# Refining a minibinder against Mobiluncus shikimate kinase

The starting design is a 64-residue, three-helix minibinder that lies against shikimate kinase from Mobiluncus, mainly along its third helix, with support from the second. Every structure and binding outcome here is computed, and none is measured.

Target sequence: MSLPGARLQELAQAISPNLGLPVIGAEDFGSWSPHCAPAVFVLPSDVLESGATDRVEDFRHAGNPVFFLDLPWEDSWHAMNPENLRDPNGLPWRAAYRRLAKSRREQLMAHADHTVDVDGTFTELAHRLLKVITTNGYS

Starting design: MPSLEDVLEGYSLEELERLFRRLMRRLKRMRRAGASRRAVRRLERAIFIVFMKIKDRLEARRSR

In silico complex, binder last:
């Protein structure tokens, strides 16, 4: 899980061959079981708002690790194409997003077992995530 | 039960922008009044949904 803009589906697809696990996308989250066959699950972007955090906690209690990809709020902001968000009537969209994203980051981290920094290239991120998974014995 | 996202699908861009401004003012008042952390976080989640809906509508308009 992450702030918007981390490309979670693409990241899951990049690591899945090395883990030998299928990717199950966020659209199927409502049908998931903590005891289903092993897979890489992509959590939905609205996990906090959909009331899905109880299900995430059920997964964790069943022994399934949850990873938070710590995309900086600035990078998340730029991924949203912010020139389209300018309002000539003076809404401070960037400052508002900063506050909302920082609060959202804290709330998401509360449901994660591991935080993985998002920096460098996409390939470097995929390798870093794989290293955290394998070093912690989840594979 | 309809989620906040489902309810907001019926709002125009102008209605979403008015709602966003109203909720941001409410958030400011709640923080100044020392409202509970839970209440503040709940409002912040609602505002985030509204913000993302505004973003989606602006992107859809540009694509046309």
């Amino acid at each position: 899980m992450s702030l918007p803009g981390a490309r979670l589906q693409e990241l899951a697809q990049a690591i899945s061959p090395n883990l030998g696990l299928p990717v199950i996308g966020a659209e199927d989250f409502g049908s998931w079981s903590p005891h289903c066959a092993p897979a890489v699950f992509v959590l939905p972007s609205d996990v906090l708002e959909s009331g899905a955090t109880d299900r995430v906690e059920d997964f964790r209690h069943a022994g399934n690790p949850v990873f938070f990809l710590d995309l900086p709020w600035e990078d998340s902001w730029h991924a949203m194409n912010p020139e389209n968000l300018r309002d000539p009537n003076g809404l401070p969209w960037r400052a508002a997003y900063r506050r909302l994203a920082k609060s959202r980051r804290e709330q998401l981290m509360a449901h994660a077992d591991h935080t993985v920094d998002v920096d460098g290239t996409f390939t470097e991120l995929a390798h870093r995530l794989l290293k955290v998974i394998t070093t912690n014995g989840y594979s | 039960m309809p989620s906040l996202e489902d309810v907001l699908e019926g709002y125009s861009l102008e209605e979403l922008e008015r709602l966003f401004r109203r909720l941001m003012r409410r958030l400011k008042r709640m923080r100044r009044a020392g409202a509970s952390r839970r209440a503040v976080r709940r409002l912040e989640r609602a505002i985030f949904i509204v913000f993302m809906k505004i973003k989606d509508r602006l992107e859809a308009r540009r694509s046309r």

The binder covers a hydrophobic target surface that includes Met80, Trp93, Tyr97 and Leu100, bordered by polar residues such as Glu49, Asn84 and Arg99. Each round makes substitutions in the working design, the best binder so far.

## Round 1

Binder Phe48 rests on target Pro4, Tyr97 and Arg104, and binder Lys55 on target Met80. Which way does predicted affinity move with F48Y and K55Y?

Result: Downward, so the starting design stays. The variant has no reliable placement on the target, leaving no contacts to explain the loss.

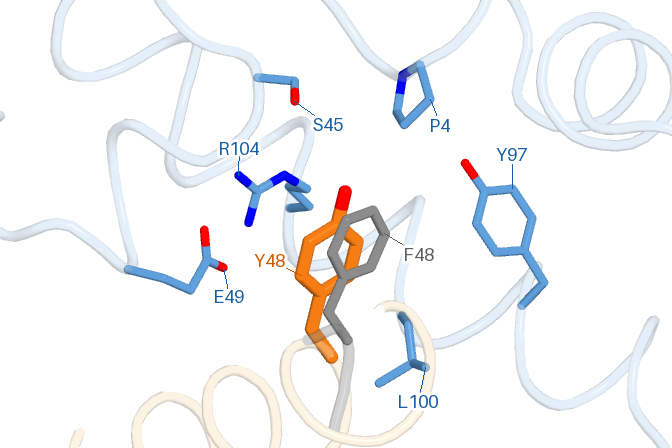
F48Y near target Pro4, Tyr97 and Arg104, with the old side chain gray, the new one orange and target residues blue. Here and below, any dashes link polar atoms that lie close in one sampled model; the text counts only contacts that most of the models share.

## Round 2

Binder Lys28 has no stable target contact, and binder Glu59 only grazes target Met80 and Asn81. What happens to predicted affinity when K28D and E59N are introduced?

Result: It rises, and both are kept. Asp28 forms a salt bridge with target Arg99, where lysine offered a like charge, and Asn59 hydrogen-bonds to target Asn84. Either pairing could explain the gain.

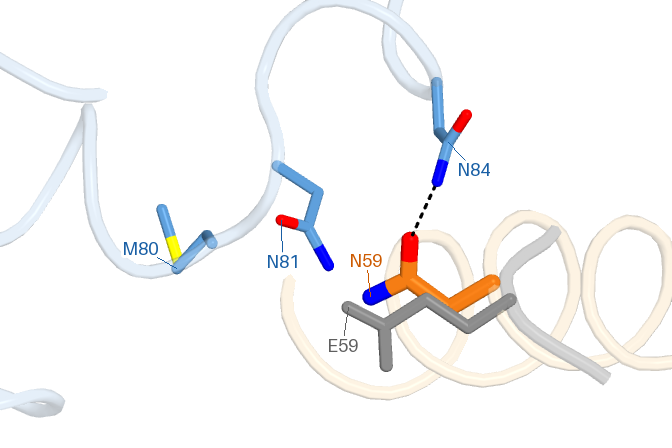
E59N beside target Met80, Asn81 and Asn84.

## Round 3

Binder Arg41 touches target Gln107, and binder Glu44 hydrogen-bonds to target Ser103. Binder Lys55 and Leu58 meet target Leu85, the lysine also reaching Met80. What is the predicted effect of R41N, E44S, K55N and L58A on binding?

Result: Positive, and all four carry forward. Asn41 keeps its predecessor's contact, Ser44 loses the hydrogen bond, and Ala58 sits against target Asn84 and Leu85. Asn55 hydrogen-bonds to the backbone of target Met80, while binder Phe51 gains contact with target Trp77 and Leu85. Shorter side chains may let the helix settle closer.

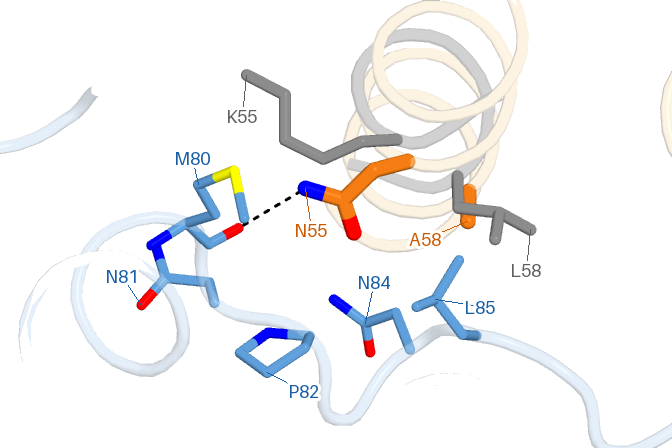
K55N and L58A near target Met80, Asn84 and Leu85.

## Round 4

Binder Ile49 touches target Glu49, binder Phe51 nestles among target Trp77, Met80, Leu85, Trp93 and Tyr97, and binder Asn55 bonds to the target backbone. Is the I49Y, F51V and N55D variant a predicted improvement?

Result: No, it is a large step backward and is discarded. No dependable pose emerges. Valine may underfill the hydrophobic pocket, and aspartate lacks asparagine's hydrogen-bond donor.

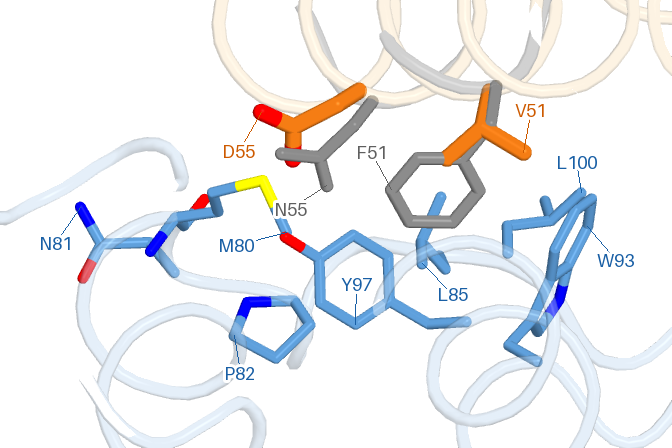
F51V and N55D overlaid on the earlier pose, near target Met80, Trp93 and Tyr97.

## Round 5

Binder Phe48 contacts target Pro4, Tyr97, Leu100 and Arg104, while binder Arg62 touches target Asn84. If F48L and R62M are introduced, does predicted binding go down?

Result: Yes, it drops, and neither is kept. Met62 still meets target Asn84, but Leu48 loses target Pro4 and Leu100, suggesting that the ring fills this site better.

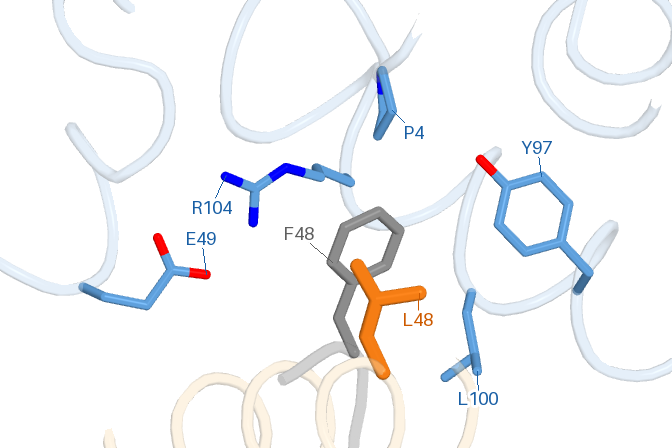
F48L among target Pro4, Tyr97, Leu100 and Arg104.

## Round 6

Binder Ser44 skims target Leu100 and Ser103, and binder Ile47 leans on that same leucine. Is it true that S44A and I47F would leave predicted binding unaffected?

Result: No, it drops sharply, and the working design stands. The variant's placement is uncertain, though a ring at position 47 could crowd target Leu100.

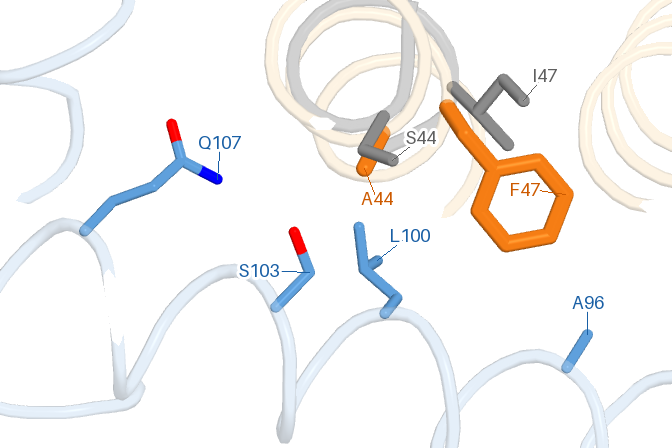
I47F and S44A near target Ala96, Leu100 and Ser103.

## Round 7

Binder Glu17 touches target Trp93, binder Asp28 pairs with target Arg99, and binder Phe51 fills the hydrophobic pocket. Which way does predicted affinity move with E17Q, D28G and F51Y?

Result: Steeply downward, with no trustworthy pose, so none is retained. Glycine's inability to form the salt bridge and the burial of a tyrosine hydroxyl are both plausible causes.

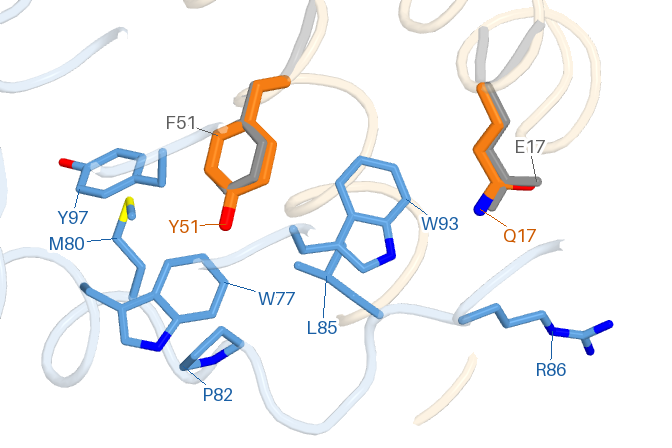
F51Y and E17Q overlaid on the earlier pose, near target Trp77, Arg86 and Trp93.

## Round 8

Binder Glu17 and the pocket-filling Phe51 both contact target Trp93. What happens to predicted affinity with E17Y and F51L?

Result: It falls, and the pair is set aside. Tyr17 touches target Trp93 and hydrogen-bonds to the backbone of target Arg86. Leu51 keeps target Trp93 and Tyr97 but loses Trp77, Met80 and Leu85. With polar contacts also gained elsewhere, the cause is unclear.

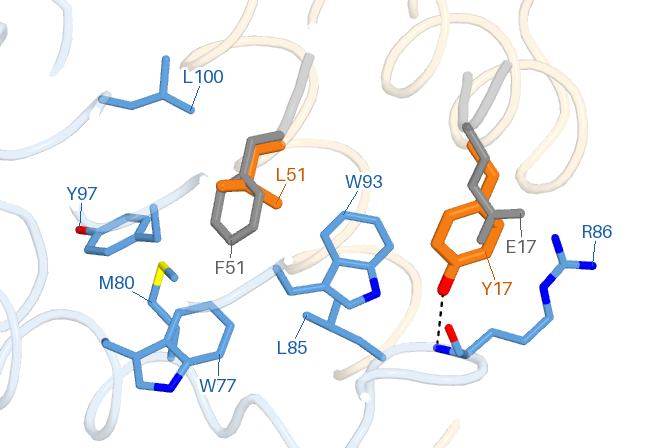
F51L and E17Y near target Arg86, Trp93 and Tyr97.

## Round 9

Binder Arg31 sits near the like-charged target Arg99, binder Ile49 touches target Glu49, and binder Ala58 meets target Asn84 and Leu85. What is the predicted effect of R31E, I49T and A58M on binding?

Result: Neutral, so the working design stays. Glu31 forms a salt bridge with target Arg99, Thr49 nearly loses contact, and Met58 keeps alanine's partners. Gains and losses may cancel.

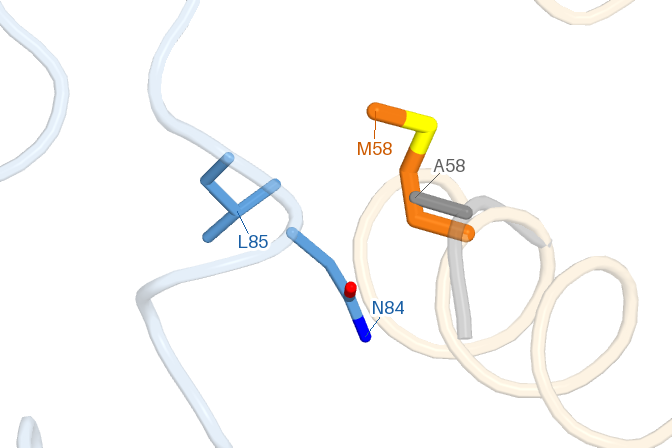
A58M beside target Asn84 and Leu85.

## Round 10

Binder Arg45 touches target Leu48 and hydrogen-bonds to target Gln107. Binder Phe51 occupies the pocket, and binder Ile54 rests on target Trp93. Is the R45N, F51L and I54A variant a predicted improvement?

Result: Yes, and all three are adopted. Asn45 preserves both partners and adds target Glu49, Leu51 contacts only target Trp93 and Tyr97, and Ala54 still reaches that tryptophan. Given round 8, leucine's value seems to depend on the accompanying substitutions.

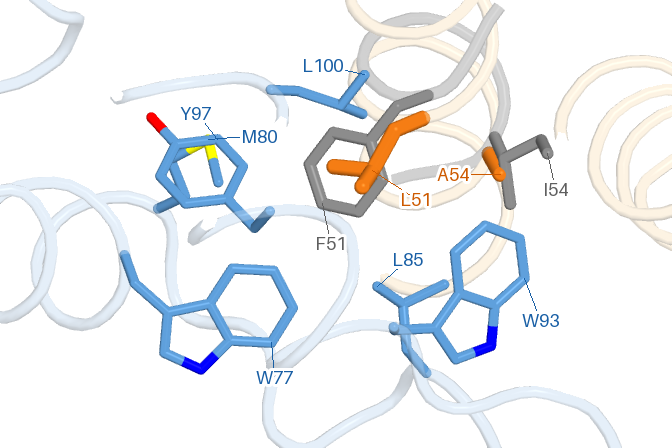
F51L and I54A near target Leu85, Trp93 and Tyr97.

## Round 11

Binder Glu5 lies near the like-charged target Asp46, binder Leu27 and Ser44 brush target Leu100, and binder Ala54 touches target Trp93. If E5F, L27F, S44P and A54T are introduced, does predicted binding go down?

Result: Yes, it drops, and none is kept. Phe5 and Pro44 make only glancing contact, while Phe27 meets target Arg99 and Thr54 adds target Leu85. Binder Met52 loses target Met80, perhaps because proline distorts the third helix.

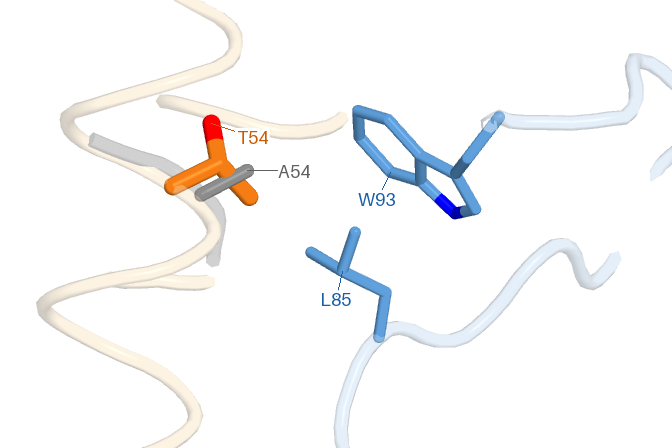
A54T beside target Leu85 and Trp93.

## Round 12

Binder Arg21, Asn45, Leu51 and Arg62 have target partners that include Leu91, Gln107, Trp93 and Asn84, respectively. Would R21Q, N45S, L51K and R62Q leave predicted binding unaffected?

Result: No, it falls greatly, and the set is dropped. No convincing pose remains. Placing lysine's charge in a hydrophobic pocket is a likely cause, though it is not tested alone.

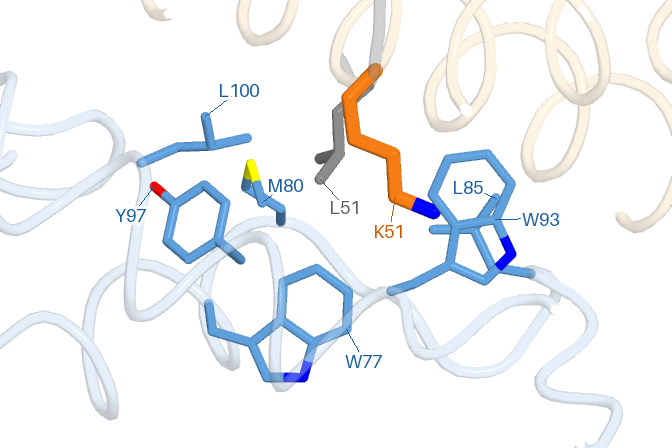
L51K overlaid on the earlier pose, among target Trp77, Trp93 and Tyr97.

## Round 13

Binder Glu17 contacts target Leu91 and Trp93, while binder Asn45 meets target Leu48, Glu49 and Gln107. Which way does predicted affinity move with E17W and N45D?

Result: Far downward, so neither carries forward. The pose is unresolved, but tryptophan may be too bulky, and aspartate may repel target Glu49.

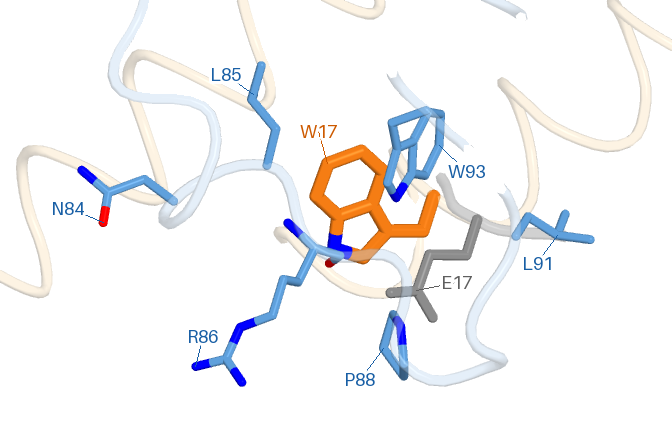
E17W near target Arg86, Leu91 and Trp93.

## Round 14

Binder Glu5 lies near target Asp46, and binder Arg62 touches target Asn84. What happens to predicted affinity with E5I and R62N?

Result: It holds steady, and the working design is unchanged. Ile5 rests on target Asp46 and Asn62 hydrogen-bonds to target Asn84, while binder Arg21 loses target Leu91. These peripheral contacts may matter little.

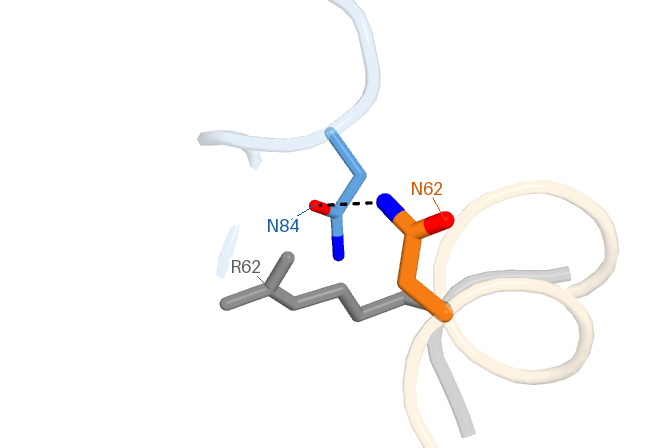
R62N beside target Asn84.

## Round 15

Binder Val7 and Asp56 have no stable target contacts. Binder Glu17 touches target Leu91 and Trp93, and binder Asn45 bonds to target Gln107. What is the predicted effect of V7I, E17I, N45D and D56E on binding?

Result: Negative, strongly so, and all are discarded. Ile7 and Glu56 remain unengaged, and Ile17 loses target Leu91. Asp45 keeps the hydrogen bond but puts a negative charge beside target Glu49. Repulsion would also fit round 13, although both variants replace binder Glu17 too.

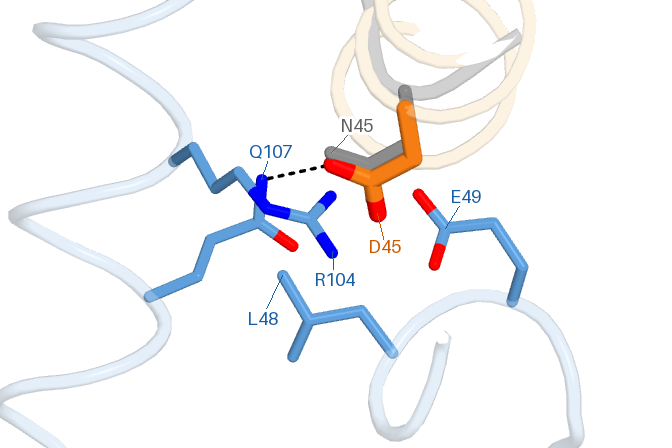
N45D near target Leu48, Glu49 and Gln107.

## Round 16

Binder Ile47 leans on target Leu100, and binder Arg62 on target Asn84. Is the I47A and R62A variant a predicted improvement?

Result: Yes, and both are kept. The alanines retain those contacts, binder Phe20 and Met24 now reach target Leu100, and binder Ser44 hydrogen-bonds to target Ser103. Less bulk at position 47 may allow a closer fit, consistent with round 6.

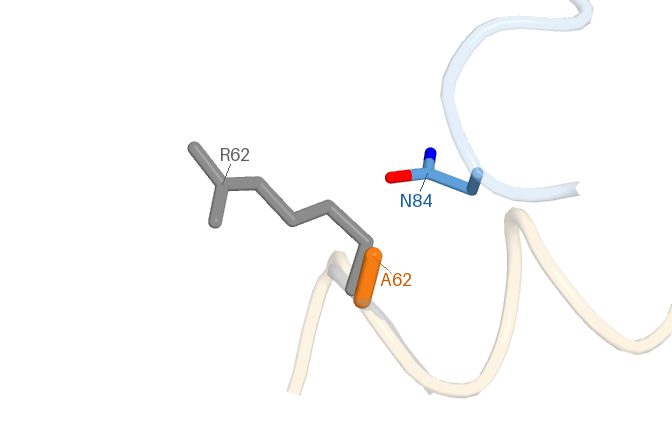
R62A beside target Asn84.

## Round 17

Binder Glu14 makes no lasting target contact, and binder Arg31 lies near target Arg99. If E14P and R31E are introduced, does predicted binding go down?

Result: No, it holds steady, and neither is adopted. Pro14 stays unengaged, while Glu31 again pairs with target Arg99. That bridge may add little because binder Asp28 already supplies one.

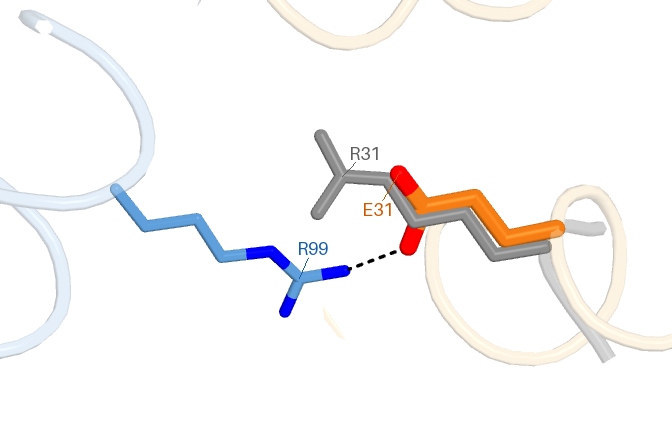
R31E beside target Arg99.

## The final design

The best design comes from round 16 and is predicted to bind far better than the start, with a confidently modelled interface. It carries K28D, R41N, E44S, R45N, I47A, F51L, I54A, K55N, L58A, E59N and R62A.

Final sequence: MPSLEDVLEGYSLEELERLFRRLMRRLDRMRRAGASRRAVNRLSNAAFIVLMKANDRANARASR

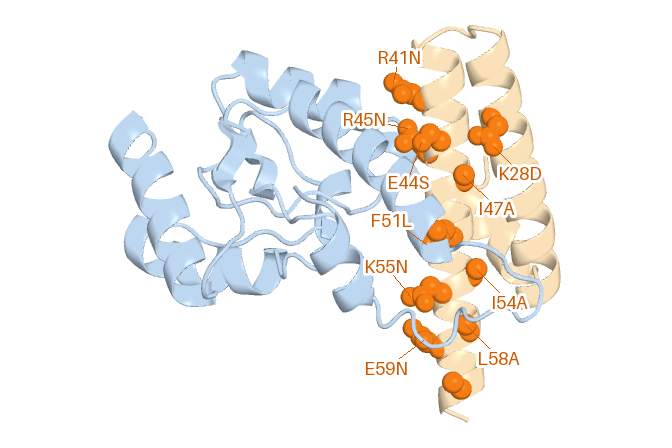
The final complex, with the target pale blue, the binder pale orange and side chains that differ from the start as orange spheres.

## What this target wants

The predictions favor a hydrophobic center on the binder: phenylalanine at 48 against target Pro4, Tyr97, Leu100 and Arg104, and leucine or phenylalanine at 51 against target Trp93 and Tyr97. Binder Phe20, Met24 and Met52 extend this packing, and small side chains at 44, 47, 54 and 58 appear to allow a close approach.

Around that center, they favor binder Asp28 opposite target Arg99, with neutral asparagines at 45, 55 and 59 hydrogen-bonding to target Gln107, the Met80 backbone and Asn84, respectively. Binder position 62 seems tolerant.

The predictions disfavor variants with tyrosine or leucine at binder position 48, valine, tyrosine or lysine at 51, a ring at 47, proline at 44, aspartate at 45, or a replacement for Glu17. Because substitutions always come in groups, each single-position preference remains an inference.